Side-chain swaps in a minibinder directed at the RNA polymerase subunit Rpo4

The target was Rpo4, a subunit of the DNA-directed RNA polymerase of a Candidatus Bathyarchaeota archaeon; the sequence used may represent a single domain. Its binding site was a largely helical surface on which aliphatic and aromatic side chains lay among glutamines, threonines and other polar residues. All structures and effects on binding described here were inferred by computation, and none was observed experimentally.

Target sequence: MRKILKSEEVTLAHVKKVIEELLENSELDYMQQITLDYISKFVKIDFKSAEDLLNKLIKEFNLERHIAVQIVNILPKTIEELRTITQQSKKVKDDDLNKILQRILETIST

Starting binder sequence: SEELNQRLRIAVVQLAKRMIILAKINIKNPKKLKKEKEKIIRDMGEIFVKLGGSEEEFLDELFS

This is the structural model for those sequences.
């Protein structure tokens, strides 16, 4: 059973997966169904790929978790997009941005 | 259930954060950007409240 987490600690793909698992033994009301359907439109990679990328971003580049989560949720395709997402990071190194983008593109390509 | 609502509320905040960042990336006109951010906050805040949260809680999570 997954513990309650603050929003900044989980990706959309992660939350979607948890909700889908709960549905195996529960029913959604109308508002919950609409919300899940809406959220699902923005989840672009599967849970496993999202978690793998999230872990790499944190462990390999020492990114704050909330920053890494937004990178996974957005999947930026350019350095400029990545700079916007990482703008408030206190830990990201500018020299690492190209490597980070490479990891993202590898995730999308598989 | 309240567990489902809580998890959906988390997703709504994450989606709102994503939408705001994408707006910043894609919208150059400051006036259009401000309007788009206000729309995102309003629309996603309404969903958050319908899922049993409060507007204050949504804003706290969104901007924390």
């Amino acid at each position: 059973m997954r513990k309650i987490l603050k929003s900044e600690e989980v990706t959309l793909a992660h939350v979607k997966k948890v909700i889908e698992e709960l549905l195996e033994n529960s029913e959604l009301d109308y508002m919950q169904q609409i919300t899940l359907d809406y959220i699902s439109k923005f989840v672009k990679i599967d849970f496993k790929s999202a978690e793998d990328l999230l872990n790499k971003l944190i462990k390999e580049f020492n990114l704050e978790r909330h920053i890494a989560v937004q990178i996974v949720n957005i999947l930026p395709k350019t350095i400029e997009e990545l700079r916007t997402i990482t703008q408030q990071s206190k830990k990201v190194k500018d020299d690492d941005l190209n490597k980070i983008l490479q990891r993202i593109l590898e995730t999308i390509s598989t | 259930s309240e567990e489902l609502n809580q998890r959906l509320r988390i997703a709504v905040v994450q989606l709102a954060k994503r939408m705001i960042i994408l707006a910043k990336i894609n919208i150059k006109n400051p006036k259009k950007l401000k309007k788009e951010k206000e729309k995102i906050i309003r629309d996603m805040g309404e969903i958050f409240v319908k899922l049993g949260g409060s507007e204050e809680e949504f804003l706290d999570e969104l901007f924390s």

The binder had 64 residues and three helices, of which the first ran along the site and made most of the contacts. Swaps always refer to binder positions. Each variant was built from, and compared with, the best design available at that point, called the parent.

(1) With L4Q+R18A, predicted affinity was far lower. In the first helix, binder L4 had rested against target L22, L28 and Q32, and the more polar glutamine kept only L22. Further along, binder R18 had lain against target F42, N73 and I74 and hydrogen-bonded to the N73 backbone. Alanine retained I74 and made a backbone hydrogen bond to target Q70. Thinner packing at both positions probably contributed, but this variant could not apportion the loss. The starting design remained the parent.

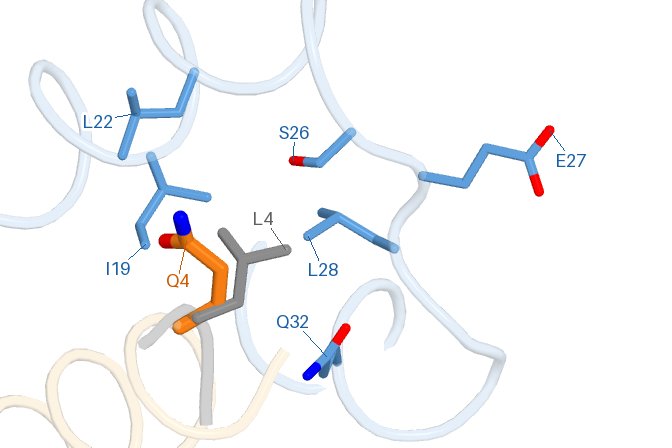
The L4Q swap near target I19, L22, L28 and Q32, with the old side chain in gray, the new one in orange and target residues in blue. Only one of the repeated predictions is pictured each time, with dashes for its possible hydrogen bonds; the discussion ignores those that don't recur across predictions.

(2) Q6R left predicted binding essentially unchanged. Binder Q6 had only grazed target I4, and arginine made similarly faint contact with target R2 and L5. The position seemed too peripheral for the added length and charge to matter, and the swap was not kept.

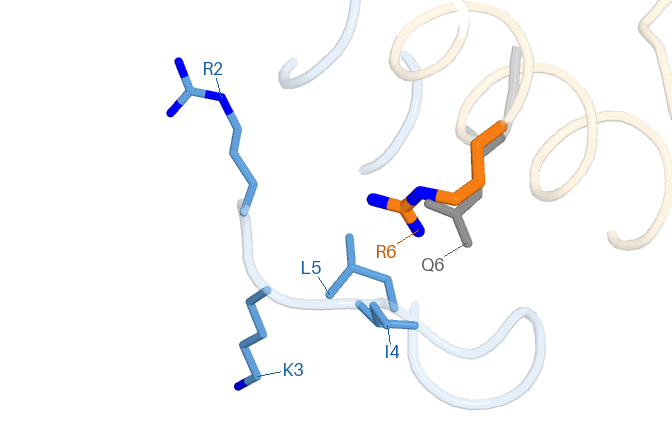
The Q6R swap beside target R2, K3, I4 and L5.

(3) For S1N, predicted affinity was about the same as the parent's. The binder's N-terminal serine had brushed target Q32, while asparagine brushed both Q32 and S26, and binder L4 gained contact with target S26. Exchanging one small polar residue for another apparently altered little at this edge of the site, so S1 stayed.

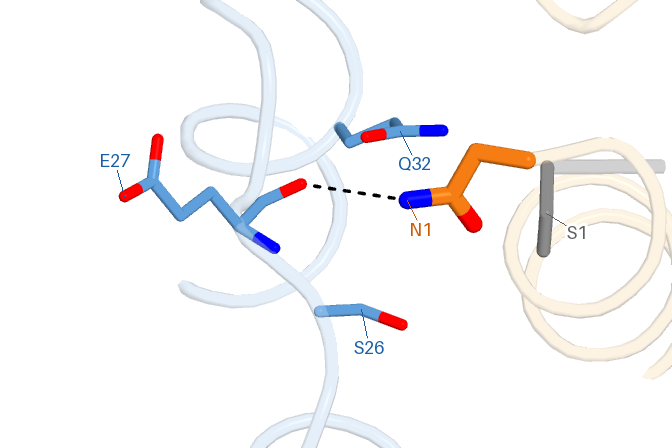
The S1N swap with target S26, E27 and Q32.

(4) E61L made no appreciable difference to predicted binding. Binder E61, in the third helix, had hydrogen-bonded to target S7. Leucine has no polar side-chain group and merely approached that serine. The bond therefore appeared dispensable, although the swap offered no advantage and was dropped.

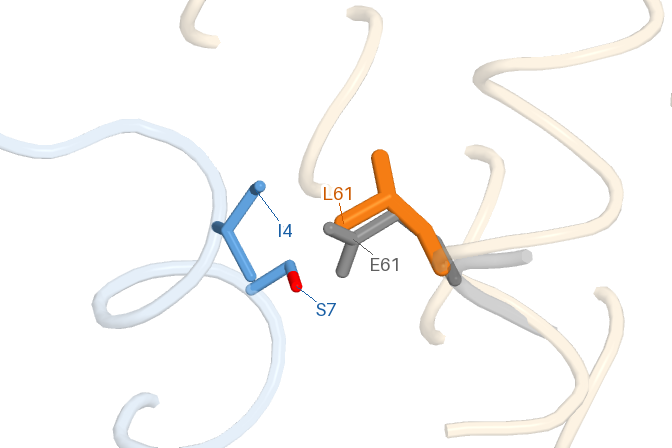
The E61L swap near target I4 and S7.

(5) R18A+I21V was predicted to impair binding. Alanine at binder position 18 again gave up target F42 and N73, keeping I74. Binder I21 had sat against target Q70, I74 and I85, and the shorter valine reached only the isoleucines. Binder Q14 also lost its hydrogen bond to target Q70. Both swaps removed bulk from the same part of the interface, which may explain the decline, and the pair was discarded.

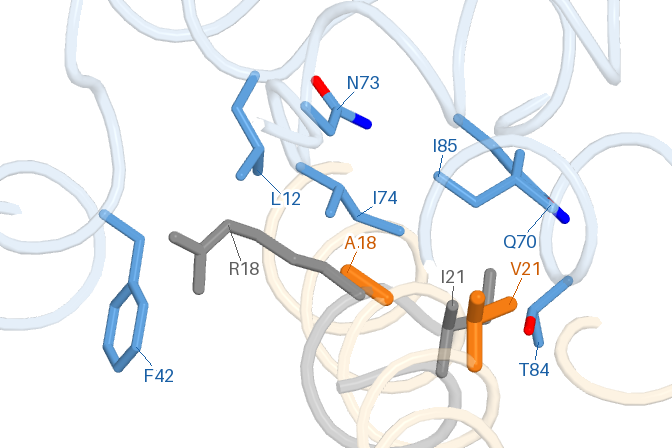
The R18A+I21V swaps among target F42, Q70, N73, I74 and I85.

(6) With R18A alone, predicted binding was reduced. The methyl group touched target I74 but replaced neither the arginine's packing against target F42 and N73 nor its bond to the N73 backbone. New contacts from binder M19 to target F42 and from binder I47 to target T35 evidently did not compensate. R18A could thus account for the decline in variant 5, leaving the effect of I21V unresolved. The larger loss in variant 1 suggested an additional cost from L4Q. The parent was retained.

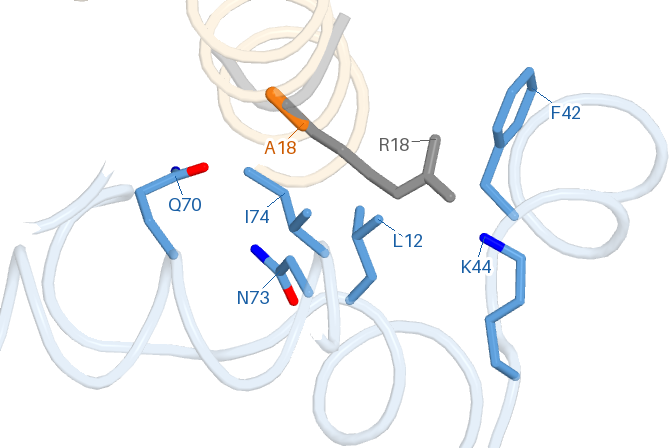
The R18A swap facing target F42, Q70, N73 and I74.

(7) L8R lowered predicted affinity sharply. Binder L8 had been nestled among target I19, Q32, T35 and L36, in the middle of the first helix's nonpolar face. The variant could not be placed on the target with confidence, so no contacts could be assigned to the arginine. A long, charged side chain was presumably a poor fit for this mostly hydrophobic pocket, and it was rejected.

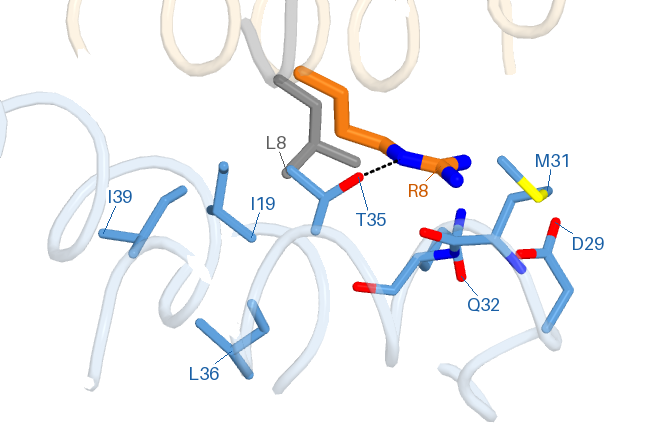
The L8R swap with target I19, Q32, T35, L36 and I39.

(8) With M19L+I25M, the modelled interface deteriorated substantially. Binder M19 had scarcely reached target Y38, whereas leucine packed against target F42. Methionine at position 25 preserved the isoleucine's contacts with target E81 and T84 and added I85. Elsewhere, binder R18 gained a hydrogen bond to the target F42 backbone, but binder Q14 lost its bond to target Q70 and binder L15 parted from target L12. Local gains may have come at the expense of the middle of the helix, though neither swap could be singled out. The pair was not carried forward.

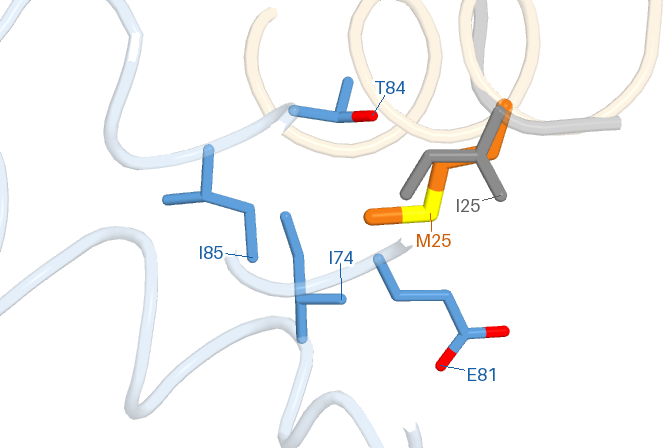
The I25M swap against target I74, E81, T84 and I85.

(9) For S1L, predicted affinity was much lower. Like the asparagine in variant 3, leucine only skimmed target S26 and Q32, although here binder L15 lost contact with target L12. The contacts did not explain so large an effect. One possibility is that serine and asparagine, which both cap helix N-termini well, supported the start of the first helix in a way that leucine could not. S1 was kept.

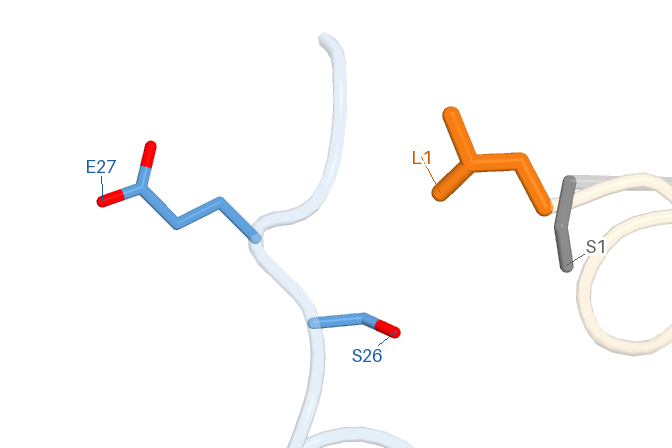
The S1L swap beside target S26 and E27.

(10) L8Y was predicted to impair binding severely. Tyrosine maintained the leucine's contacts with target I19, Q32, T35 and L36 and added a hydrogen bond to the Q32 backbone. However, binder A11 separated from target V15, and binder R18 from target I74. The ring may have been too large for the pocket, unseating the helix further along. Together with variant 7, this pointed to a preference for a medium-sized aliphatic residue, and L8 remained.

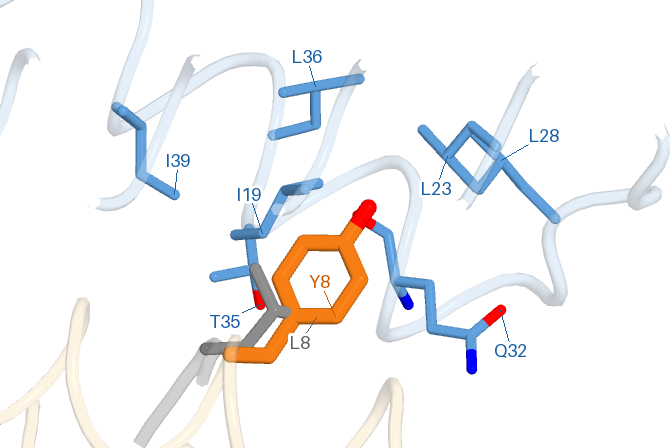
The L8Y swap among target I19, L23, L28, Q32, T35 and L36.

(11) E3P had a neutral effect on predicted binding. Binder E3 had leaned on target L22, which proline hardly touched, while binder L4 gained contact with target I19. Proline is often accommodated in the first turn of a helix, which may be why it was tolerated here. The parent did not change.

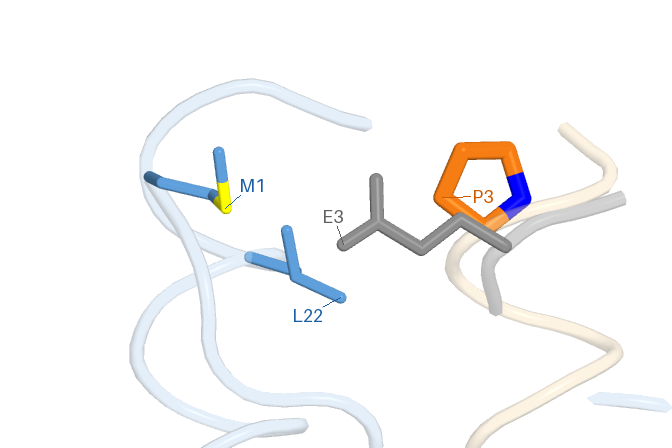
The E3P swap near target M1 and L22.

(12) With I21L, predicted affinity was lower. Leucine met the same target residues as isoleucine, namely Q70, I74 and I85, so the contacts alone gave no explanation. Because the two side chains are isomers, the difference may lie in how closely each branching pattern matched this surface. I21 was retained.

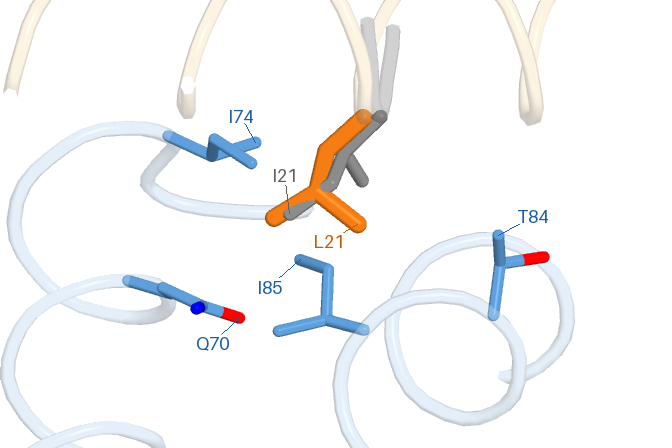
The I21L swap with target Q70, I74, T84 and I85.

(13) R18S was predicted to improve binding. Serine gave up the arginine's contacts with target N73 and I74, stayed against F42 and formed a hydrogen bond to Q70. The surrounding interface shifted as well: binder L22 reached target F42, binder K28 formed a salt bridge with target E80, and binder L51 met target Q32. Hydrogen bonds from binder Q14 to target N73 and from binder E61 to target S7 disappeared. Since alanine had been unfavorable, removing the arginine was not sufficient. A compact side chain that still engaged its neighbors may have let the helix settle differently. This variant became the parent.

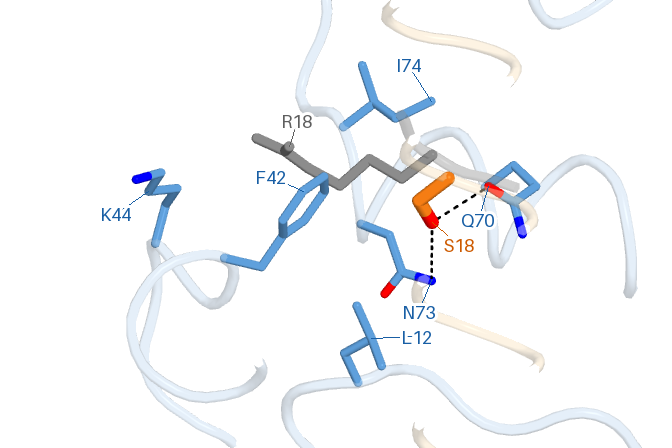
The R18S swap facing target F42, Q70, N73 and I74.

(14) When E3H was introduced, predicted binding was reduced. Histidine made no persistent contact with the target, whereas glutamate had packed against target L22. Binder Q14 also lost target L12, and binder S18 and L22 both lost target F42. Proline had weakened the local contact without penalty in the earlier parent, so these more distant changes may have mattered more. The swap was discarded.

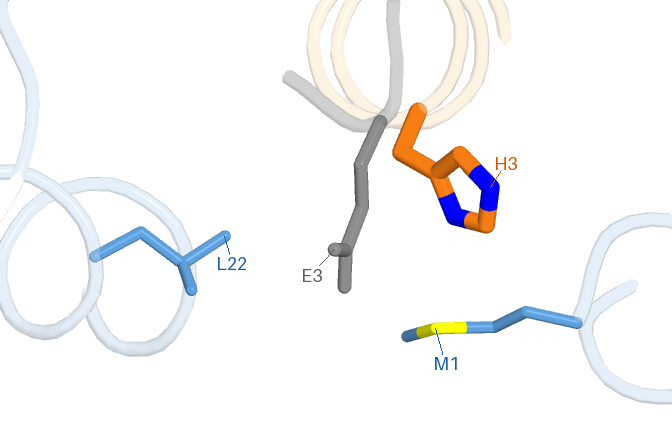
The E3H swap near target M1 and L22.

(15) L15I+K24R left predicted affinity about level with the parent's. Isoleucine at binder position 15 kept the leucine's contacts with target L12, Y38 and F42 and added I39. At position 24, arginine lay at the fringe of target T84, as lysine had. Meanwhile, binder A11 lost target V15, binder I21 lost target I85, and binder S18 no longer bonded to target Q70. Gains and losses from these conservative swaps may have balanced, and neither was adopted.

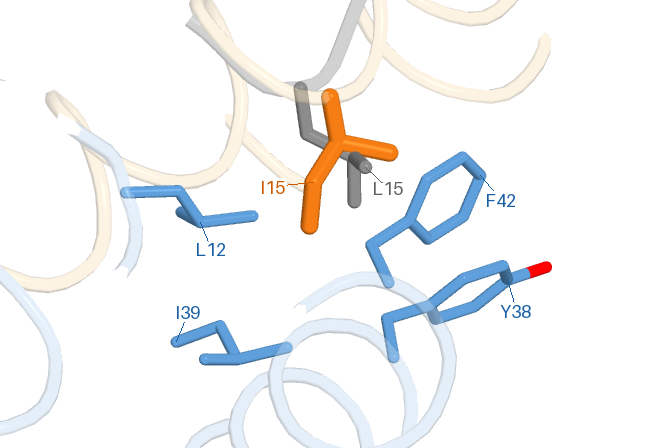
The L15I swap among target L12, Y38, I39 and F42.

(16) With L4I, predicted affinity was higher. In this parent, binder L4 had contacted target I19, L23 and Q32; isoleucine instead lay against L28 and Q32. Binder S18 gained packing with target I74 and a backbone hydrogen bond to target Q70. The gain came despite the loss of the salt bridge between binder K28 and target E80 and a closer approach of the like-charged binder R7 and target R2. A β-branched side chain, still nonpolar unlike the glutamine of variant 1, may have seated the helix better. The new parent carried L4I+R18S.

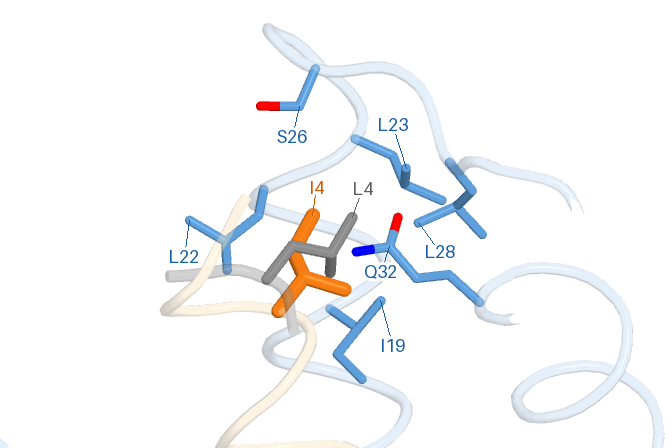
The L4I swap with target I19, L22, L23, L28 and Q32.

(17) With A11G+M19L, the modelled interface improved. Binder A11 had packed against target V15 and I39, while glycine made only glancing contact with these and with target L12. Leucine at position 19 again traded a marginal approach to target Y38 for packing on F42. Binder I4 gained target L22, and binder R7 was no longer close to target R2. Removing the methyl group may have allowed a closer fit while leucine covered the aromatic ring, but neither swap was tested alone. M19L had also been part of the unfavorable variant 8, with a different partner and parent. Both swaps were carried forward.

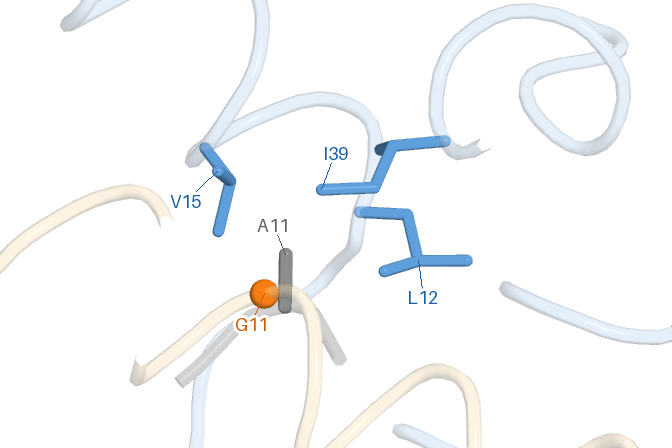
The A11G swap opposite target L12, V15 and I39.

(18) After S18V, predicted binding was essentially unchanged. Valine lost the serine's hydrogen bonding to target Q70 but packed against target N73 as well as I74. Binder I10, V13 and Q14 gained contacts with target S7, while binder Q14 and K17 lost their polar links to target E9. The serine hydroxyl therefore did not appear essential in this background, perhaps because extra packing stood in for it. The parent was retained.

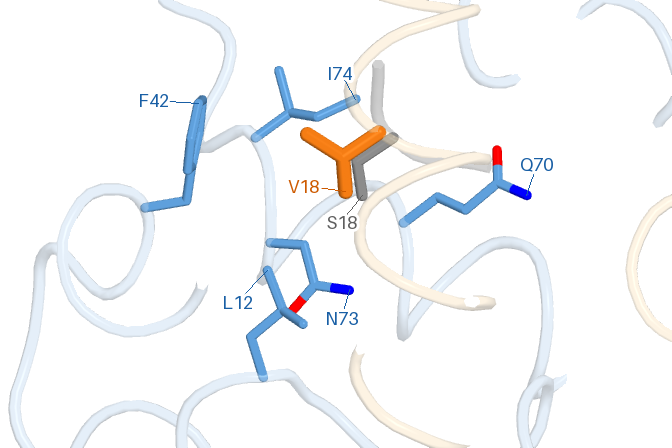
The S18V swap facing target F42, Q70, N73 and I74.

The best design overall was variant 17, which differed from the start by L4I+A11G+R18S+M19L. Its predicted binding was greatly improved over that of the starting design, and its interface was modelled with confidence.

Final binder sequence: SEEINQRLRIGVVQLAKSLIILAKINIKNPKKLKKEKEKIIRDMGEIFVKLGGSEEEFLDELFS

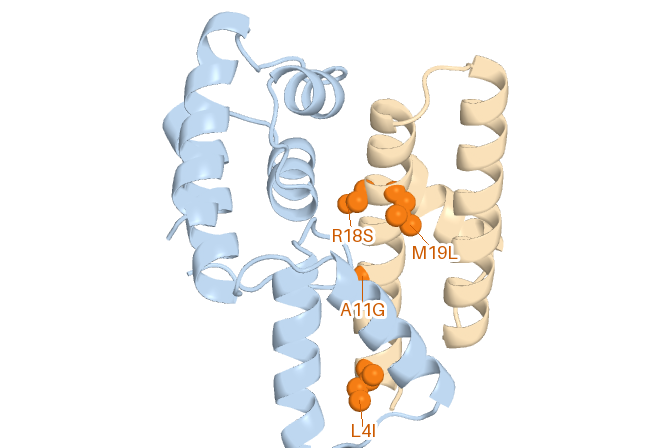
The whole final complex, with the target in pale blue, the binder in pale orange and the side chains that differ from the start as orange spheres.

For this target, the predictions favored a binder whose first helix presented closely fitting aliphatic side chains. These were isoleucine at position 4 against target L22, L28 and Q32; leucine at 8 among target I19, Q32, T35 and L36; leucine, or possibly isoleucine, at 15 against target L12, Y38, I39 and F42; and isoleucine at 21 against target Q70, I74 and I85. Position 18 was best served by a compact residue able to hydrogen-bond or pack near target Q70 and I74, either serine or valine. Glycine at 11 and leucine at 19 were favored as a pair. The final model also included polar links from binder N5 to target Q32, binder Q14 to target E9 and Q70, and binder K17 to target E9, as well as second-helix packing on target M31 and Y38, although none of these binder positions was varied.

The predictions argued against arginine or tyrosine at position 8, alanine at 18, leucine at 1 or 21, histidine at 3 and, less certainly, glutamine at 4 and methionine at 25. The swaps tried at peripheral positions 6 and 61 offered nothing. An added local contact was not in itself a sign of higher predicted affinity, since it could coincide with losses further along the helix.